How do you bind a protein surface where acids and bases sit side by side? A charge that suits one residue may repel its neighbour, and any polar group that gets buried needs a partner to replace the water it loses. That is the problem posed by this site on an AraC family transcriptional regulator from Betaproteobacteria.

Here is the target sequence: MTLYSTFEAFKAAAEEEGFDEVLVREWGPLHETAEHEHPFDVRAQMVSGDFWLTLNGQTQHLKPGDTFRVPRHTRHSEKYGPAGATFWAARAN

And here is our starting binder, an antibody Fv: VH: QVQLVETGGGLVQPGGSLRLSCEASEIDISKNRMTWVRQAPGKGLEWVSLIRTVRPNVLSDSLKGRFTVSRDNSKNTMNLEMNSLRAGDTAVYYCARLRSSGLPEGAVWGQGTTVTVSS VL: AIQLTQSPSSLSASVGDRVTITCQATHDISNFLNWYQQKPGKAPKLLIYDAYKLQTGVPSRFSGSGFGTTFTFTISSLQPEDIATYFCHQDYDLPRIFGPGTKVEIK

Modelled complex:
């Protein structure tokens, strides 16, 4: 379990693993997405708020400090809590 | 503050070559994704290339073989080498950091440098 | 590769009008869609990122919405300084292309 206290530390570790783009992603209150996919791998660390990620038939409730991955071409959907959520996201494009 | 400045534009004959440079201030090019975008007169924005911090640089498919992108970390510059130029390459060339890597910051663009290809 | 279209290609409206521009993508690009403003002789300026988020320092009359393939950019009350060309831009996949632009003028 590797948790990073700063964005810069998260970014450096993600780049060492071959992730070429690292972003702060912010989502508003109660935002939801339809099921979708993307052509890039994602590795992320929750920073604030609540996030429910559904993939592979399972829903995870993610809270600050939790990490998650979404491999490329993997169908998933997203729900965000009453305060929205922020996470650091690394993409391998 | 944060600034990108392009140089190297000019008038060139078809078949000629130019080297554009983008010098950054308050942005470390070695730690940022950097982009060239061009705009022909009266036309839209055309993505040209991306220099990445990890993984190979990417060029627009139509420009591969004629253009090359590189960086010089000691000078904090990004370069675009343009060869076999033709009239369709006439444009203002911008360097940009389109998406900040750290915070939800705005994109940063240079003022552009003009390349004119004519006989 | 992903292609973007915009409609209308140009429009003319009065000060105070509500202006709406649509961007269509050939593929589902989630919310990876941005909106830029470009005034003549100037570099583009980012207004909206991630489909709906207002960039810092951008007036609240600008907004965006959409997910998937259809995205909308709105100016709630057109001002004289909003005369510009507006471009959508996708950062879902490479190449990170721009839409063809919509020119906005005052009647």
């Amino acid at each position: 379990m590797t948790l990073y206290s700063t964005f810069e530390a998260f970014k450096a570790a993600a780049e060492e693993e071959g992730f070429d783009e690292v972003l702060v992603r912010e989502w508003g209150p109660l935002h939801e997405t339809a099921e979708h996919e993307h052509p890039f791998d994602v590795r992320a660390q929750m920073v604030s708020g609540d996030f429910w990620l559904t993939l592979n038939g399972q829903t995870q409730h993610l809270k600050p400090g939790d990490t998650f991955r979404v491999p490329r071409h993997t169908r998933h959907s997203e729900k965000y809590g009453p305060a929205g959520a922020t996470f650091w996201a690394a993409r391998a494009n | 503050q944060v600034q990108l400045v392009e140089t190297g534009g000019g008038l060139v004959q078809p078949g000629g070559s130019l080297r554009l440079s983008c010098e950054a201030s308050e942005i470390d090019i070695s730690k940022n994704r950097m982009t060239w975008v061009r705009q022909a007169p009266g036309k839209g924005l055309e993505w040209v290339s991306l220099i990445r911090t990890v993984r190979p640089n990417v060029l627009s498919d139509s420009l591969k073989g004629r253009f090359t992108v590189s960086r010089d970390n000691s000078k904090n510059t990004m370069n675009l080498e343009m060869n076999s130029l033709r009239a369709g390459d006439t444009a203002v060339y911008y360097c940009a950091r389109l998406r900040s890597s750290g915070l939800p910051e705005g994109a940063v663009w240079g003022q552009g440098t003009t390349v004119t290809v004519s006989s | 590769a992903i292609q973007l279209t915009q409609s209308p290609s140009s429009l003319s409206a009065s000060v105070g009008d509500r202006v709406t521009i649509t961007c269509q993508a050939t593929h589902d690009i989630s919310n990876f869609l941005n909106w830029y403003q470009q005034k003549p002789g100037k570099a583009p300026k980012l207004l909206i990122y991630d489909a709906y988020k207002l960039q810092t320092g951008v007036p609240s009359r600008f907004s965006g919405s959409g997910f998937g393939t259809t995205f909308t950019f709105t100016i709630s009350s057109l001002q004289p300084e909003d005369i510009a060309t507006y471009f959508c831009h996708q950062d879902y996949d490479l190449p990170r292309i721009f839409g063809p632009g919509t020119k906005v003028e005052i009647k």

Every structure here, and every verdict on whether binding rises, falls or holds, is computed rather than measured. Numbering runs sequentially along each chain shown, and antibody residues are labelled heavy or light.

At the outset, heavy Arg33, Arg52 and Arg55 gather around target Asp20, while light Asp50 pairs with target Arg25. We compare each mutant with the running best, initially this antibody.

We begin with heavy p.Arg55Pro + light p.Tyr49Phe + light p.Asp50Ala, and predicted affinity decreases sharply. Proline gives up the arginine's salt bridge to target Asp20 and its hydrogen bonds to the target backbone at Gly18 and Asn93. Alanine cannot pair with target Arg25, and phenylalanine loses a marginal contact with target Glu26. The missing charge pairs are plausible causes, though we cannot separate them.

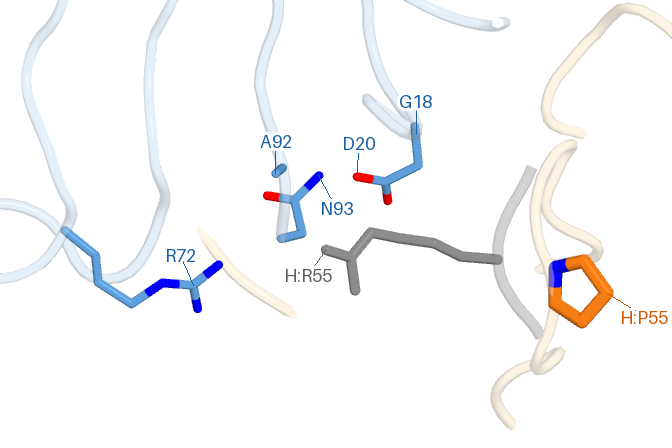
Heavy p.Arg55Pro, with the old side chain gray, the new one orange, and target residues including Gly18, Asp20 and Asn93 blue. The close-ups each come from a single predicted structure, whose polar contacts are dashed; the text follows the consensus of the predictions, so the two can differ.

Heavy p.Arg33Lys + heavy p.Arg99Asn + heavy p.Gly102Ser is predicted to weaken binding greatly. Lysine keeps the salt bridge to target Glu21 but loses the salt bridge and backbone hydrogen bond to target Asp20, perhaps because its amine cannot span what a broad guanidinium can. Asparagine leaves target Leu23, while serine settles against target Phe7. Any of these could contribute.

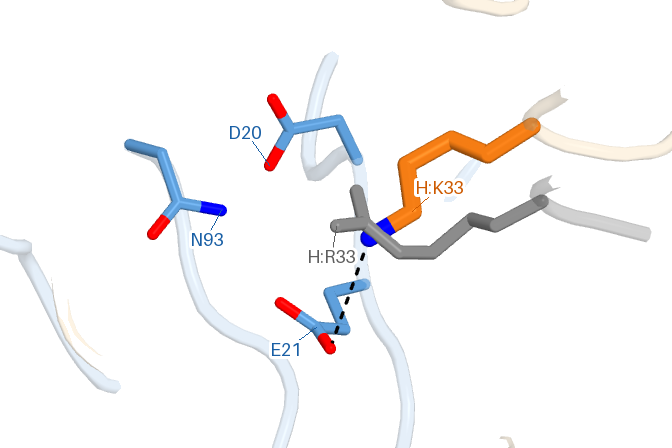
Heavy p.Arg33Lys beside target Asp20, Glu21 and Asn93.

With heavy p.Gly102Ala + heavy p.Pro104Glu, predicted affinity is essentially unchanged. The glycine only grazes target Phe7 and Val24, the proline has no lasting contact, and neither replacement engages the target. We keep the starting antibody.

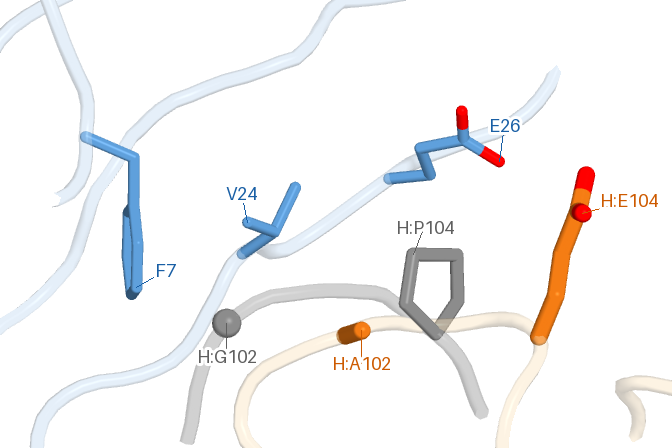
Heavy p.Gly102Ala + heavy p.Pro104Glu with target Phe7, Val24 and Glu26.

Now take heavy p.Asn57Asp + light p.Leu94Ser: predicted affinity increases. Neither position holds a steady contact with the target, before or after. Elsewhere, heavy Arg52 stops resting against target Asp20, and light Arg96 loses its hydrogen bond to target Asn93. The contacts do not explain the gain, but this mutant becomes the running best.

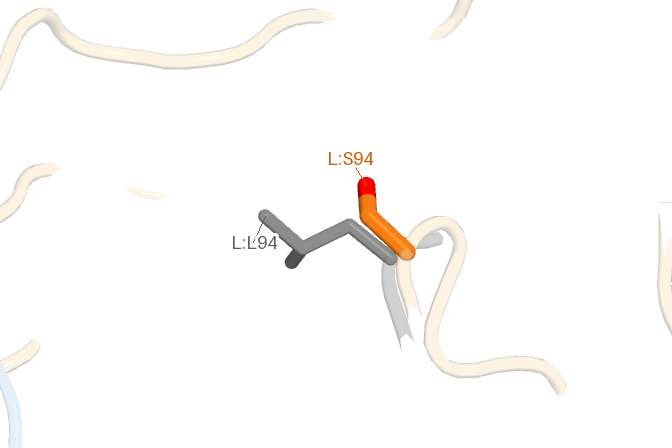
Light p.Leu94Ser, with no target residue near enough to draw.

For heavy p.Thr53Leu + light p.Phe32Tyr, predicted affinity decreases. Tyrosine lies against target Arg25 and Phe40 just as phenylalanine does, and leucine, like threonine, only brushes target Asp20. Nearby, however, heavy Arg52 loses its salt bridge to that aspartate, and heavy Lys31 and Arg33 lose hydrogen bonds to the target. The bulkier leucine may be unsettling its neighbours, although it is not tested alone.

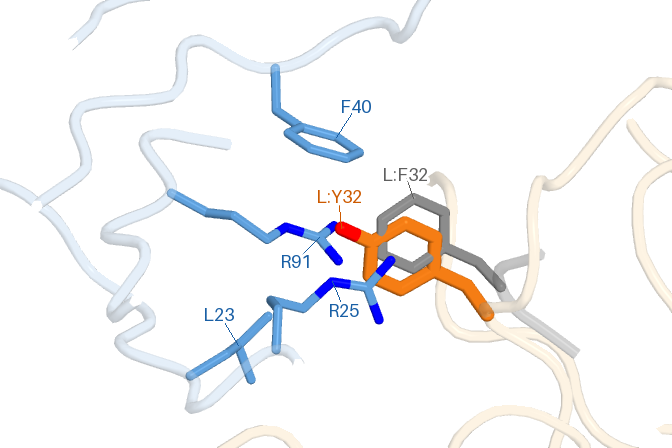
Light p.Phe32Tyr among target Leu23, Arg25, Phe40 and Arg91.

Light p.Phe32Tyr + light p.Asp91Gly + light p.Arg96Tyr is predicted to strengthen binding. Light Tyr32 keeps the old ring's contacts and also reaches target Arg91. Glycine preserves the hydrogen bond to that arginine, since the bond comes from the antibody's backbone. Replacing light Arg96 sacrifices a salt bridge to target Glu21 but removes a positive charge beside target Arg91. Less repulsion and added packing may both help, and we carry all three substitutions forward.

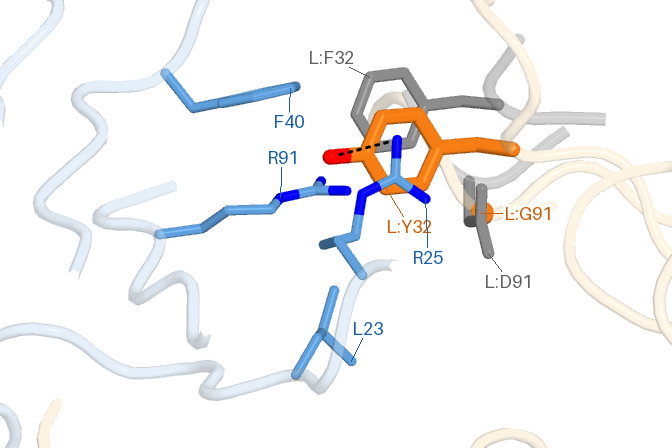
Light p.Phe32Tyr + light p.Asp91Gly with target Leu23, Arg25, Phe40 and Arg91.

Next comes light p.Tyr96Gln, and predicted affinity decreases steeply. Tyrosine only skims target Arg91 and Asn93, and glutamine makes no persistent contact. So small a change hardly explains the penalty. Perhaps the ring supports the antibody's own loops.

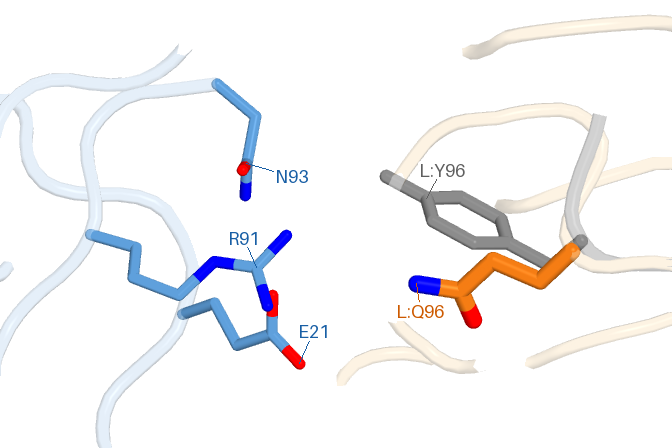
Light p.Tyr96Gln near target Glu21, Arg91 and Asn93.

Heavy p.Arg33Ser + heavy p.Thr53Pro brings a large decrease in predicted affinity. Serine hydrogen-bonds to the backbone of target Asp20, but, being short and neutral, cannot replace the arginine's salt bridges to target Asp20 and Glu21. Proline presses closer to that aspartate than threonine does, while heavy Val54 loses contact with it and with target Glu15. Lost charge pairing and a shifted loop are both reasonable suspects.

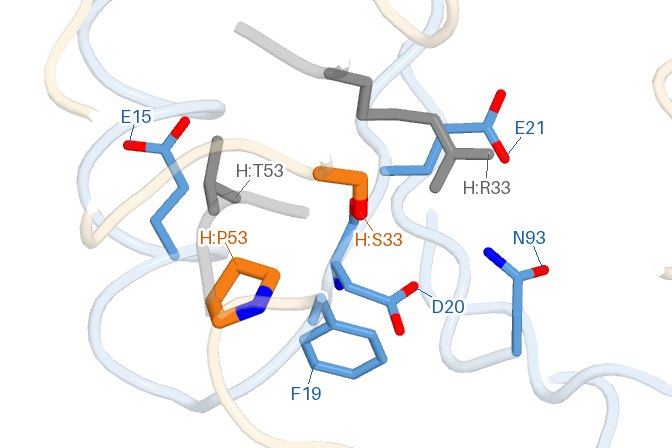
Heavy p.Arg33Ser + heavy p.Thr53Pro with target residues including Glu15, Asp20 and Glu21.

What about heavy p.Arg99Gln? Predicted affinity increases. The arginine rests on target Leu23, but holds its charge close to target Arg25 and Arg91. Glutamine has no stable contact of its own, yet heavy Ser101 now hydrogen-bonds to target Arg25 and, backbone to backbone, to target Val24. Relief from repulsion and these new bonds seem to outweigh the losses, which include the salt bridge from light Asp50. The earlier asparagine also removes this charge, but its companion substitutions may mask any benefit. Glutamine joins the running best.

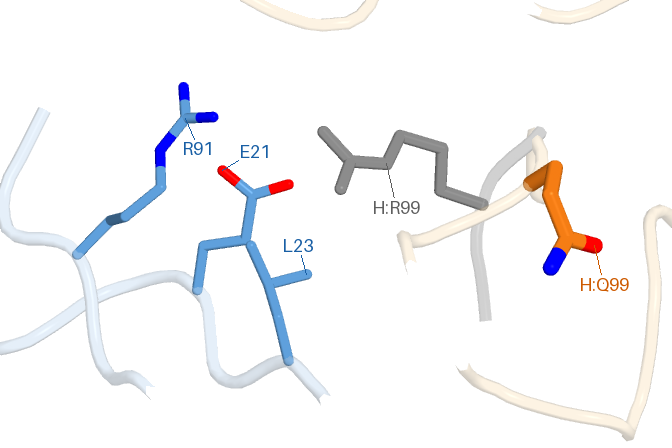
Heavy p.Arg99Gln with target Glu21, Leu23 and Arg91.

Light p.Asp93Arg is predicted to weaken binding substantially. Either side chain lies against target Pro39, but heavy Ser101 loses its backbone bond to target Val24, and heavy Arg33 and light Ser30 also lose hydrogen bonds, despite gains at heavy Ser100. The charge reversal may shift how the whole antibody sits.

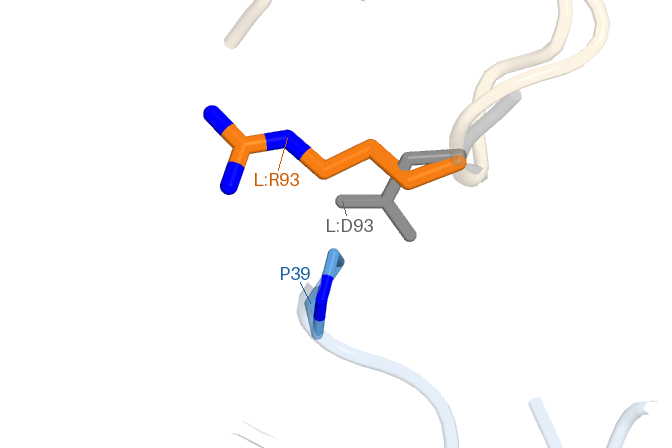
Light p.Asp93Arg next to target Pro39.

With heavy p.Thr53Ile + light p.Lys53Thr + light p.Tyr96Ser, predicted affinity decreases by a wide margin. Isoleucine moves against target Asp20 as heavy Arg33 and Arg52 lose some of their hold on it. Threonine forfeits the lysine's salt bridge to target Glu26, and serine lacks even the tyrosine's glancing contacts. We cannot apportion the cost among them.

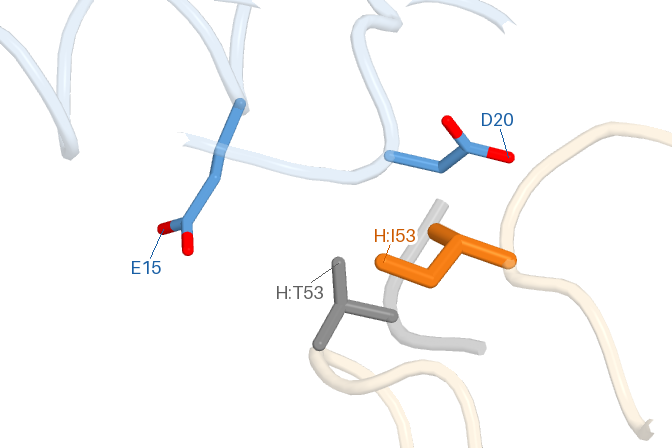
Heavy p.Thr53Ile alongside target Glu15 and Asp20.

Heavy p.Thr53Ser leaves predicted affinity about level. Threonine is at the fringe of target Glu15 and Asp20, and serine drops out of steady contact. Heavy Lys31 and Arg33 lose the same hydrogen bonds as in the leucine mutant, so those losses alone probably do not explain that earlier result. The running best keeps its threonine.

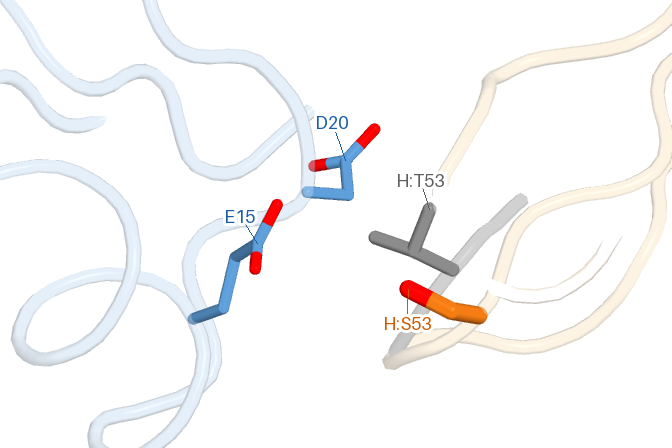
Heavy p.Thr53Ser with target Glu15 and Asp20.

Turning to light p.Tyr96Gly, we see predicted affinity decrease. The ring's faint contacts disappear, and along the same loop light Tyr92 lets go of target Glu37 and His38, and light Asp93 of target Pro39. That fits a supporting role for the ring, though the contacts do not tell us why glycine costs less than glutamine.

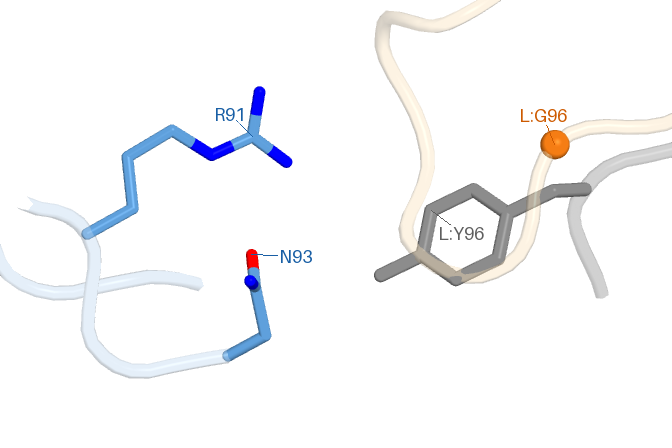
Light p.Tyr96Gly near target Arg91 and Asn93.

Heavy p.Ser101Gly is predicted to weaken binding severely. Serine nestles against target Leu23 and hydrogen-bonds to target Val24 and Arg25, whereas glycine retains only a trace of the leucine contact. Notice that even the backbone bond goes. Glycine removes the hydroxyl, and its flexibility probably also lets the loop drift off the target strand.

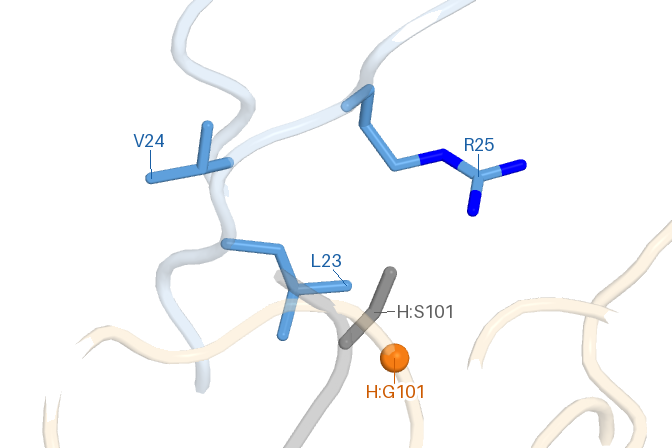
Heavy p.Ser101Gly facing target Leu23, Val24 and Arg25.

For heavy p.Thr53Leu + heavy p.Ser101Gly, predicted affinity decreases greatly. Leucine makes fuller contact with target Glu15 and Asp20 than threonine does, but heavy Arg33 loses its salt bridge to that aspartate, and glycine again lacks the serine's hydrogen bonds. Hydrocarbon against carboxylates appears to be poor compensation.

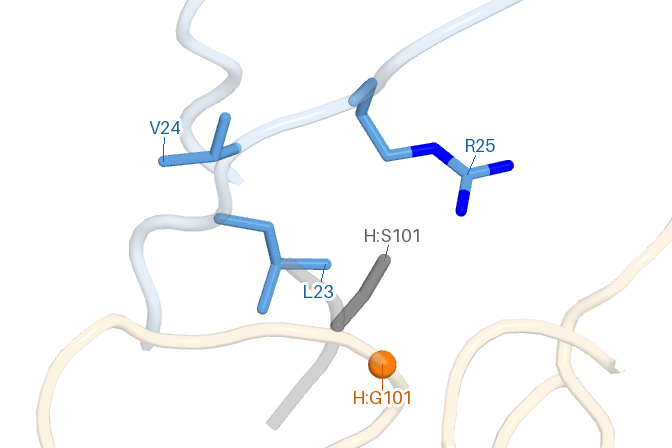
Heavy p.Ser101Gly in the double mutant, with target Leu23, Val24 and Arg25.

The best design overall therefore carries heavy p.Asn57Asp + heavy p.Arg99Gln + light p.Phe32Tyr + light p.Asp91Gly + light p.Leu94Ser + light p.Arg96Tyr. Its interface is modelled with confidence, and its predicted affinity is far above that of the start.

Here is its sequence: VH: QVQLVETGGGLVQPGGSLRLSCEASEIDISKNRMTWVRQAPGKGLEWVSLIRTVRPDVLSDSLKGRFTVSRDNSKNTMNLEMNSLRAGDTAVYYCARLQSSGLPEGAVWGQGTTVTVSS VL: AIQLTQSPSSLSASVGDRVTITCQATHDISNYLNWYQQKPGKAPKLLIYDAYKLQTGVPSRFSGSGFGTTFTFTISSLQPEDIATYFCHQGYDSPYIFGPGTKVEIK

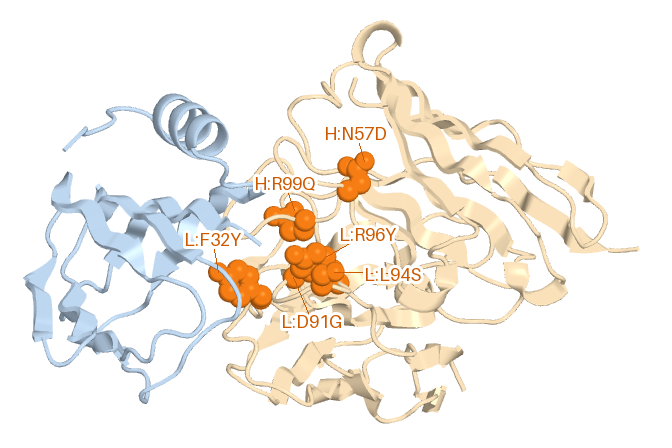
The whole final complex, with the target pale blue, the antibody pale orange, and side chains that differ from the start as orange spheres.

So what does this target want? The predictions favor positive charge where the target is acidic: arginines at heavy 33, 52 and 55 around target Asp20, the first also reaching target Glu21, and lysine at light 53 beside target Glu26. Near target Arg25 and Arg91 they favor neutral residues, with glutamine at heavy 99 and a serine at heavy 101 to hydrogen-bond along the strand. Light Tyr32 and Tyr92 supply aromatic packing and further hydrogen bonds, and tyrosine is preferred at light 96 despite its scant contact.

The same predictions argue against arginine at heavy 99 or light 93, glycine at heavy 101, and removing the ring at light 96. More tentatively, they favor keeping heavy 53 small and polar, as threonine or serine, so that the neighbouring arginines have room around target Asp20.